The target is a DUF1772-domain-containing protein from Botryosphaeriales.

Target sequence: MSPPVPAFLEPVPVSIRLAQAVGITASAFMCGQSAAASFLLTPSLLEAPAPLLARQWLKARNIYMKINLPSVAGSVALFGWLASRELPDSMPRQLYTAAALLYFAKIPYSFLFLHPTDMALQAKAASFATTSTVDTAAEVGLAKEETTHALADKWATINLGRAILGFTGAACAVWATLGRVDVIRYRL

Starting nanobody, numbered sequentially along the chain: QVQLQESGGGLVQAGGSLRLSCTTSGFTSGIQTMSWFRQAPGEEREFVGAITRRDGTTYYADSVKGRFTISRDNAKNTFYLQMNSLKTEDTAVYYCAATEVDPYTKERYDYWGQGTQVTVSS

Modelled complex:
């Protein structure tokens, strides 16, 4: 039977706990807001005639971009910093690193998969700038895939994939946070 | 399962030097500290020193400060005790130990080597 090690546990620093609580809460909130654009906002917009749908989508998209781009940058920086405060090779370090990479991955995902549909919907909004918002016949005769409604539905589907990247990243960060332990120190 | 093996013990003349090695095997990513203990015949096991993985901070018992140095080589999973200016009272079986805290269950586990004999003759 070995004698006890002359050690005590130092609590996790307040700065780390604050970064965990604030950063994960903010990051998860922004992912929820992003997902709601796909399953709440877009279905509601699809009830409108194409000119109104296009205008409302463009307004929502511009607000979304102003809020979400800084959020992605902040989350990547925060999770990278949290990863740097963990032991090398540790599970929490790997999970914070994965969270940072998943949040960063939203950028190339947007460029590769959302950009074409984003541009097409912006063009629709521009083409309807002087069209009555209640004109239910504005796109009569268009191929189904070229309508504003089809494009908005496609955007929402692809955007849900973007939101899933964020939710997965937030889940990784929560799991990493649960794995942060008190630091062993010695009193001699 | 983490396993520890000490090596490098032996007989040395007072004033001499000796370097002990402790090689770890198994899953080591959860280990927070590595430490050295020693036990002289008829005495309780005594703390010698420790090193933390998070920041490399070292700790030494007063009886060995300035004479012993702890270091590690993460690439080789090896942990060293450099003993200088050895005295006859340093004669003991030296044990290496590792302390692990599971990051999710928070359970603490201590792992011990089998020990290596160090004998300092006058």
């Amino acid at each position: 039977m070995s004698p006890p090690v002359p050690a005590f546990l130092e609590p996790v620093p307040v700065s780390i706990r604050l970064a965990q609580a604030v950063g994960i809460t903010a990051s998860a909130f922004m992912c929820g807001q992003s997902a709601a654009a796909s399953f709440l906002l877009t279905p509601s917009l699809l009830e409108a005639p194409a000119p109104l749908l296009a205008r409302q989508w463009l307004k929502a998209r511009n607000i979304y971009m102003k809020i979400n781009l800084p959020s992605v940058a902040g989350s990547v920086a925060l999770f990278g910093w949290l990863a740097s405060r963990e032991l090398p090779d540790s599970m929490p370090r790997q999970l914070y690193t994965a969270a940072a990479l998943l949040y960063f991955a939203k950028i190339p995902y947007s460029f590769l998969f959302l950009h074409p549909t984003d541009m097409a919907l912006q063009a629709k909004a521009a083409s309807f700038a002087t069209t009555s918002t209640v004109d239910t016949a504005a796109e009569v005769g268009l191929a189904k895939e070229e309508t504003t409604h089809a494009l908005a539905d496609k955007w929402a589907t692809i955007n849900l994939g973007r939101a899933i990247l964020g939710f997965t990243g937030a889940a990784c960060a929560v799991w990493a946070t649960l794995g942060r332990v008190d630091v062993i120190r010695y009193r001699l | 399962q983490v396993q520890l093996q000490e090596s490098g013990g032996g007989l040395v003349q007072a004033g001499g030097s000796l370097r002990l090695s402790c090689t770890t095997s198994g899953f080591t990513s959860g280990i927070q500290t590595m430490s050295w203990f020693r036990q002289a015949p008829g005495e309780e096991r005594e703390f010698v020193g420790a090193i933390t993985r998070r920041d490399g901070t070292t700790y030494y018992a007063d009886s060995v400060k300035g004479r012993f140095t702890i270091s590690r080589d993460n690439a080789k999973n090896t942990f060293y005790l450099q003993m200088n200016s050895l005295k006859t009272e340093d004669t003991a079986v030296y044990y290496c130990a590792a302390t692990e805290v599971d990051p999710y269950t928070k359970e603490r586990y201590d792992y011990w080597g089998q020990g290596t004999q160090v004998t300092v003759s006058s």

All structures and outcomes here come from a model's predictions, with nothing measured in a laboratory.

What does Q32L, in the binder's CDR1 loop, do?

Prediction: The variant is about as likely to bind as the start, by the model. Gln32 rests against target Ile184, while leucine also reaches Val181, and binder Arg54 gains a hydrogen bond to that valine's backbone. The added contacts bring no clear benefit, so the start remains the parent, the best design so far.

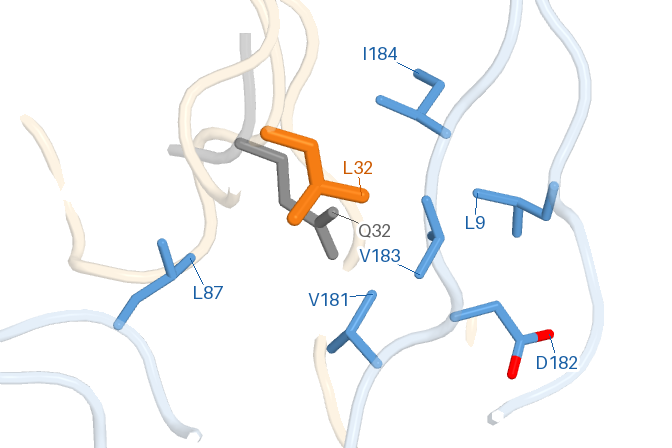
Q32L near target Val181 and Ile184, with the old side chain gray, the new one orange and target residues blue. Each close-up shows one of several predicted models, with close polar atoms joined by dashes; some don't hold up in repeat predictions, and the text doesn't count them.

How does A50K, in CDR2, fare?

Prediction: It is disfavored by the calculation. Binder Ala50 sits against target Tyr186, and with lysine there the model cannot place the binder reliably. A long, charged side chain may fit poorly beside this ring. Alanine stays.

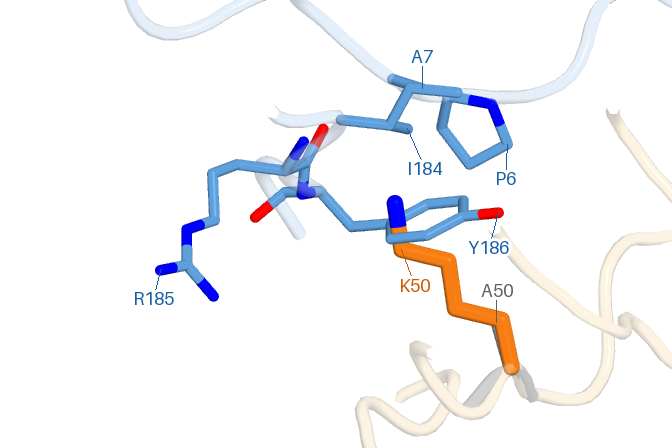
A50K laid onto the parent's pose, near target Pro6, Ile184 and Tyr186.

What follows from Y104L, in CDR3?

Prediction: Binding is expected to be about the same. Binder Tyr104 touches target Met91, Trp175, Leu178 and Gly179 and hydrogen-bonds to the Trp175 backbone, whereas leucine finds no lasting partner. Binder Pro103 picks up target Val181, but the contacts do not explain why so much loss is tolerated. The parent is unchanged.

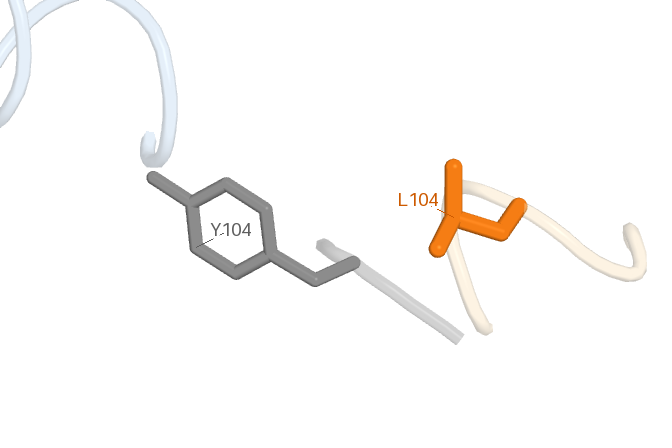
Y104L, with the old binder laid onto the new pose and no target residue near enough to draw.

What if I31M in CDR1 is paired with A50T?

Prediction: The pair is predicted to bind worse. In the parent, Ile31 only grazes target Leu87 and Ala50 meets target Tyr186; the variant's placement is uncertain. Branched threonine could crowd the tyrosine, though this step cannot separate the two mutations. Neither is kept.

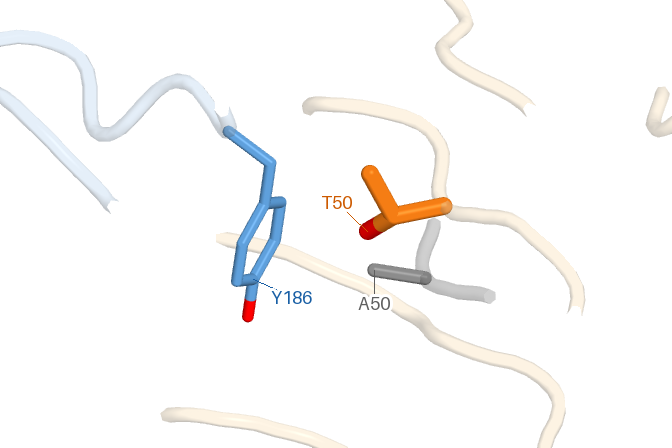
A50T beside target Tyr186.

How do R53K and Y59L, both in CDR2, affect the complex?

Prediction: Together they are predicted to destabilize it. Binder Arg53 lightly brushes target Leu87 and Pro88, while binder Tyr59 lies against target Tyr186 and Leu188. Leucine may cover that surface less well, but with two mutations and no dependable structure, the cause stays open. Both are dropped.

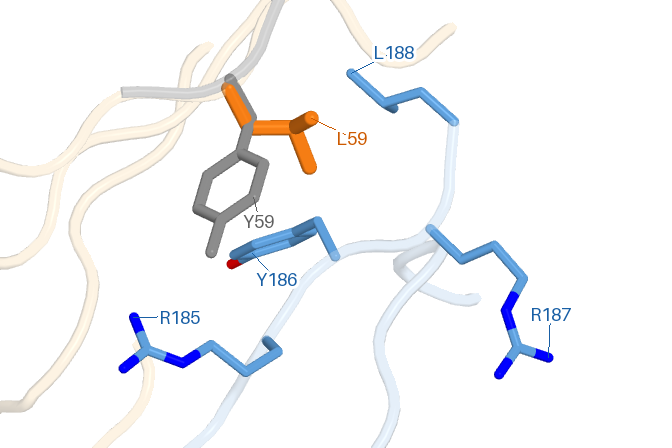
Y59L laid onto the parent's pose, near target Arg185, Tyr186 and Leu188.

What about G30D in CDR1 with T99I in CDR3?

Prediction: The calculation favors this combination. Binder Thr99 contacts target Ile184, and isoleucine extends to target Val5 as well, plausibly a better match for these hydrophobic neighbors. Position 30 makes no consistent contact before or after. Elsewhere, binder Tyr104 gains a hydrogen bond to target Trp175, and binder Ser29 leaves target Asp89. Neither mutation can be credited alone, and both enter the new parent.

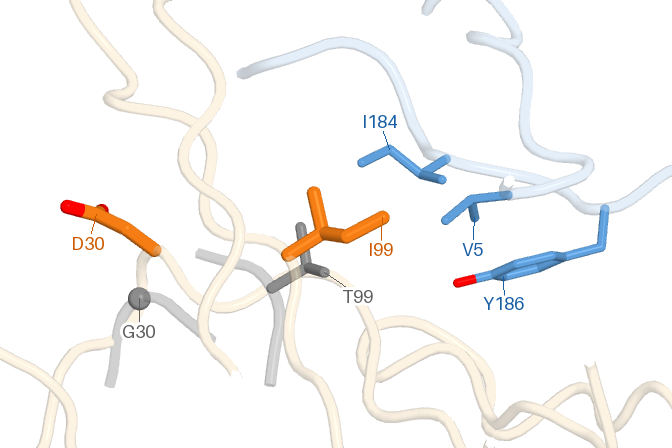
T99I and G30D, with target Val5, Ile184 and Tyr186.

What happens with T33A, in CDR1?

Prediction: This variant is predicted to bind better. Binder Thr33 touches target Ile184 and Tyr186 and hydrogen-bonds to the latter. Alanine gives up the bond but keeps both neighbors, suggesting that a compact nonpolar group suits this spot more than a hydroxyl does. T33A is carried forward.

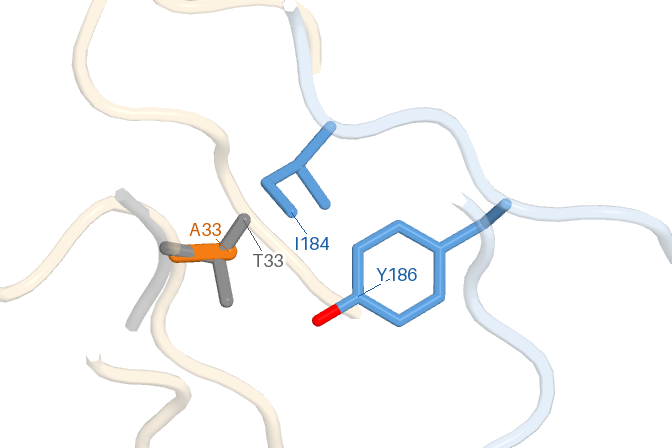
T33A next to target Ile184 and Tyr186.

Where does A50M, combined with D110V in CDR3, leave the design?

Prediction: It is far less likely to bind, by the model. The parent's Ala50 lies against target Tyr186, and its Asp110 scarcely reaches target Val5. No trustworthy arrangement emerges for the variant. Crowding by methionine would fit the earlier steps at position 50, although D110V may contribute. The parent stands.

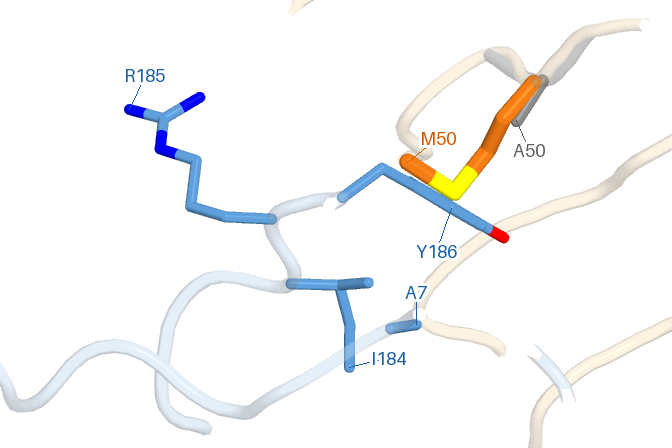
A50M laid onto the parent's pose, near target Ala7, Ile184 and Tyr186.

What is the effect of T52N, in CDR2?

Prediction: It is predicted to stabilize the complex. Binder Thr52 leans on target Tyr186, whereas asparagine hydrogen-bonds to the backbone of target Ile184. An amide may be well suited to the exposed edge of this strand. Binder Ser29, Pro103 and Tyr104 also gain contact with target Asp89, Pro92 and Met91, respectively, while binder Tyr59 loses target Leu188. This becomes the parent.

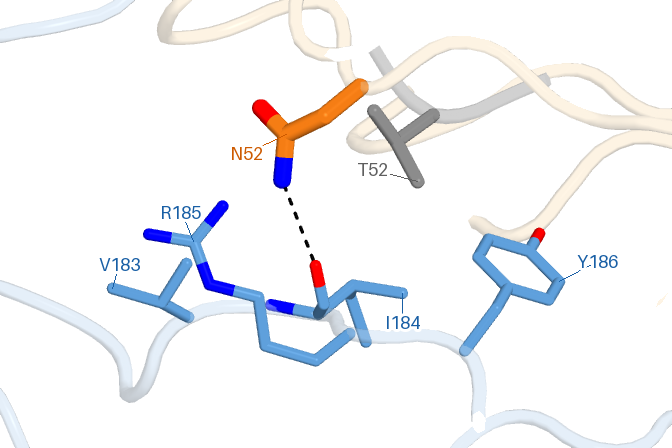
T52N alongside target Val183, Ile184, Arg185 and Tyr186.

How does Y104L fare in this parent?

Prediction: Here it is strongly disfavored by the calculation. Leucine again loses the hydrogen bond and the contacts with target Met91, Trp175, Leu178 and Gly179. Binder Ser29, Arg45 and Pro103 also part from target Asp89, Pro3 and Pro92. The same mutation was neutral earlier, so its cost appears to depend on the rest of the binder. Tyr104 is retained.

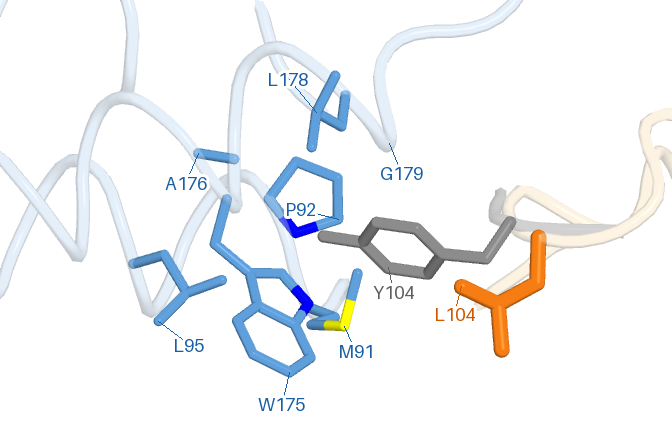
Y104L among target Met91, Trp175, Leu178 and Gly179.

And Y104F, at the same position?

Prediction: The variant is predicted to bind worse. Phenylalanine keeps the ring against target Met91, Trp175, Leu178 and Gly179, but the hydrogen bond to the Trp175 backbone disappears. Since the two side chains differ only by a hydroxyl, that bond probably matters. The parent keeps tyrosine.

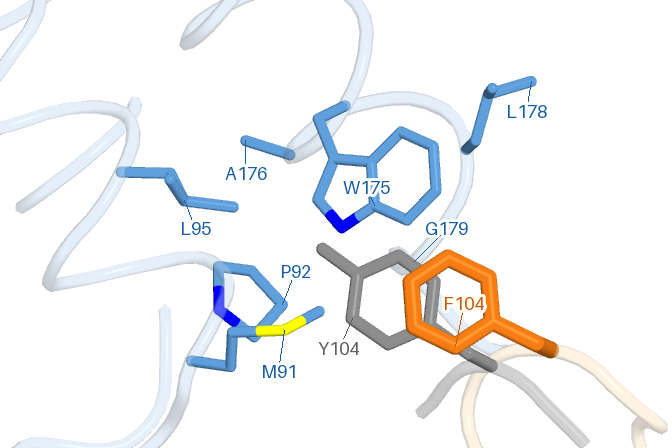
Y104F with target Met91, Trp175, Leu178 and Gly179.

What comes of D102S, in CDR3?

Prediction: The design is more likely to bind, by the model. Both aspartate and serine merely skim target Val181, so the effect may be indirect, through loop shape or the removal of a charge. Binder Gln32 gains hydrogen bonds to the backbone of target Asp182 and Ile184, and binder Val101 now meets that isoleucine too. D102S joins the parent.

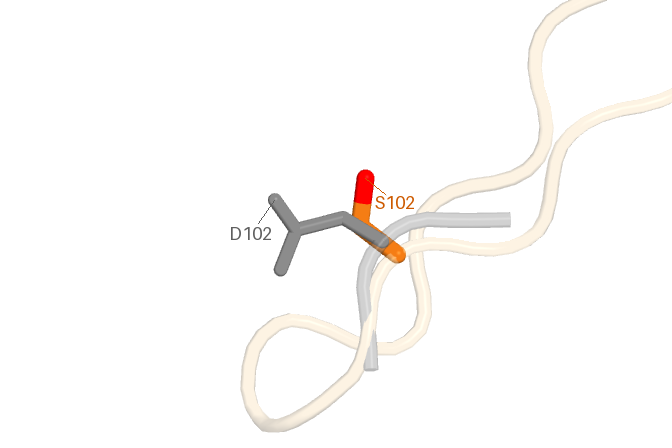
D102S, with no target residue close enough to show.

How does the complex respond to A50I?

Prediction: The mutation is predicted to destabilize it. Isoleucine still touches target Tyr186, but binder Gln32 loses its backbone hydrogen bonds and binder Ala33 separates from target Ile184. New contacts with target Ser2, Val5 and Leu188 do not compensate. The extra bulk may shift the binder against the strand. Ala50 stays.

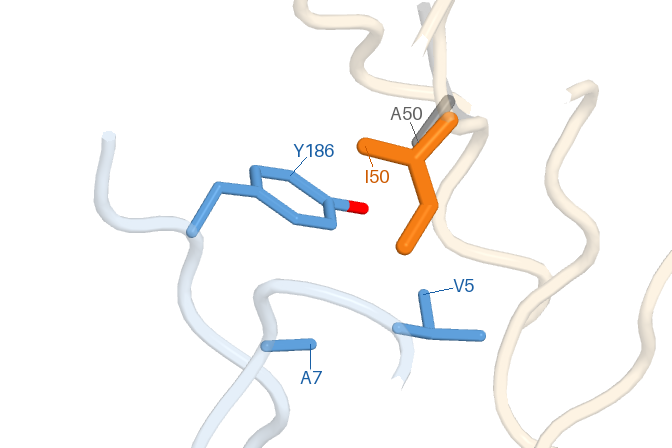
A50I near target Val5, Ala7 and Tyr186.

What does Y104N change?

Prediction: This variant is predicted to bind far worse. Asparagine holds none of tyrosine's contacts around target Met91 and Trp175; it can form hydrogen bonds, but is probably too short and polar to replace the ring. The salt bridge from binder Asp55 to target Arg185 also goes, as does the contact of binder Pro103 with target Pro92. The mutation is set aside.

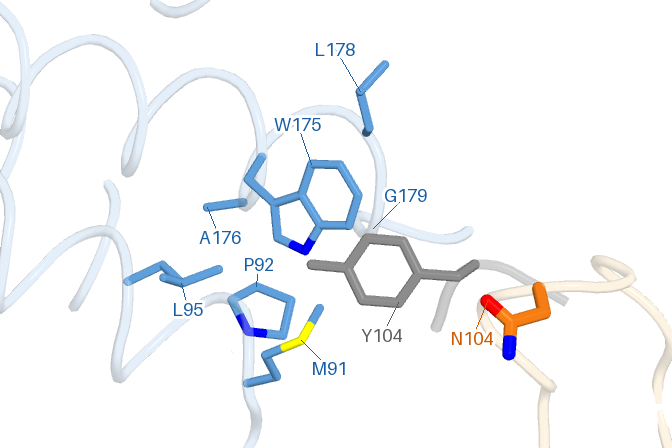
Y104N with target Met91, Pro92, Trp175 and Leu178.

What about Y59M, in CDR2?

Prediction: The calculation neither favors nor disfavors it. Binder Tyr59 lies along target Arg185 and Tyr186, while methionine contacts Tyr186 and Leu188. Binder Ser35 and Phe37 gain contacts with target Tyr186, but binder Asn52 loses its backbone hydrogen bond and binder Phe47 leaves target Pro6. Gains and losses may cancel, and the parent keeps Tyr59.

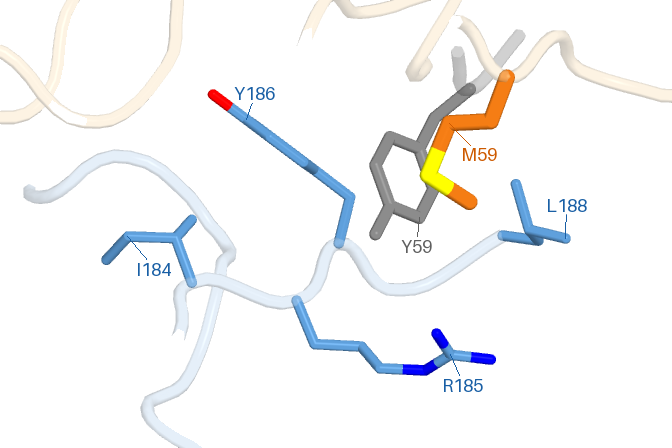
Y59M beside target Arg185, Tyr186 and Leu188.

Which design ranks highest overall?

The variant carrying G30D, T33A, T52N, T99I and D102S is predicted to bind far better than the start, with moderate confidence in its modelled interface.

Its sequence: QVQLQESGGGLVQAGGSLRLSCTTSGFTSDIQAMSWFRQAPGEEREFVGAINRRDGTTYYADSVKGRFTISRDNAKNTFYLQMNSLKTEDTAVYYCAAIEVSPYTKERYDYWGQGTQVTVSS

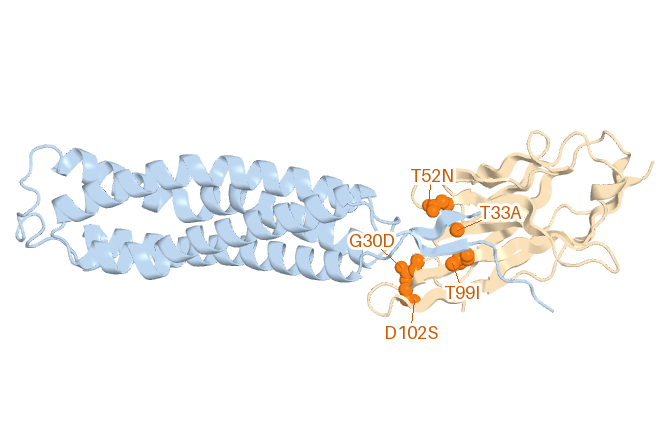
The final complex, with the target pale blue, the binder pale orange and the side chains that differ from the start as orange spheres.

What does this target want from a binder?

The predictions favor a close fit around target Ile184 and Tyr186: small alanines at binder positions 33 and 50, hydrophobic Ile99 and Val101, and amides at 32 and 52 that bond to the strand's backbone. Ile99 was assessed only alongside Asp30. Binder position 59 accepts tyrosine or methionine, and serine is preferred to aspartate at 102.

At the target's helical patch around Met91 and Trp175, the higher-ranked designs favor binder Tyr104, with both ring and hydroxyl. The model also pairs binder Arg54 and Asp55 with target Glu86 and Arg185, and sets framework Phe37 and Phe47 against target Pro6, though these positions were never varied.

The predictions argue against enlarging binder Ala50, against replacing Tyr104, and against assuming that a mutation tolerated in one parent will be tolerated in another.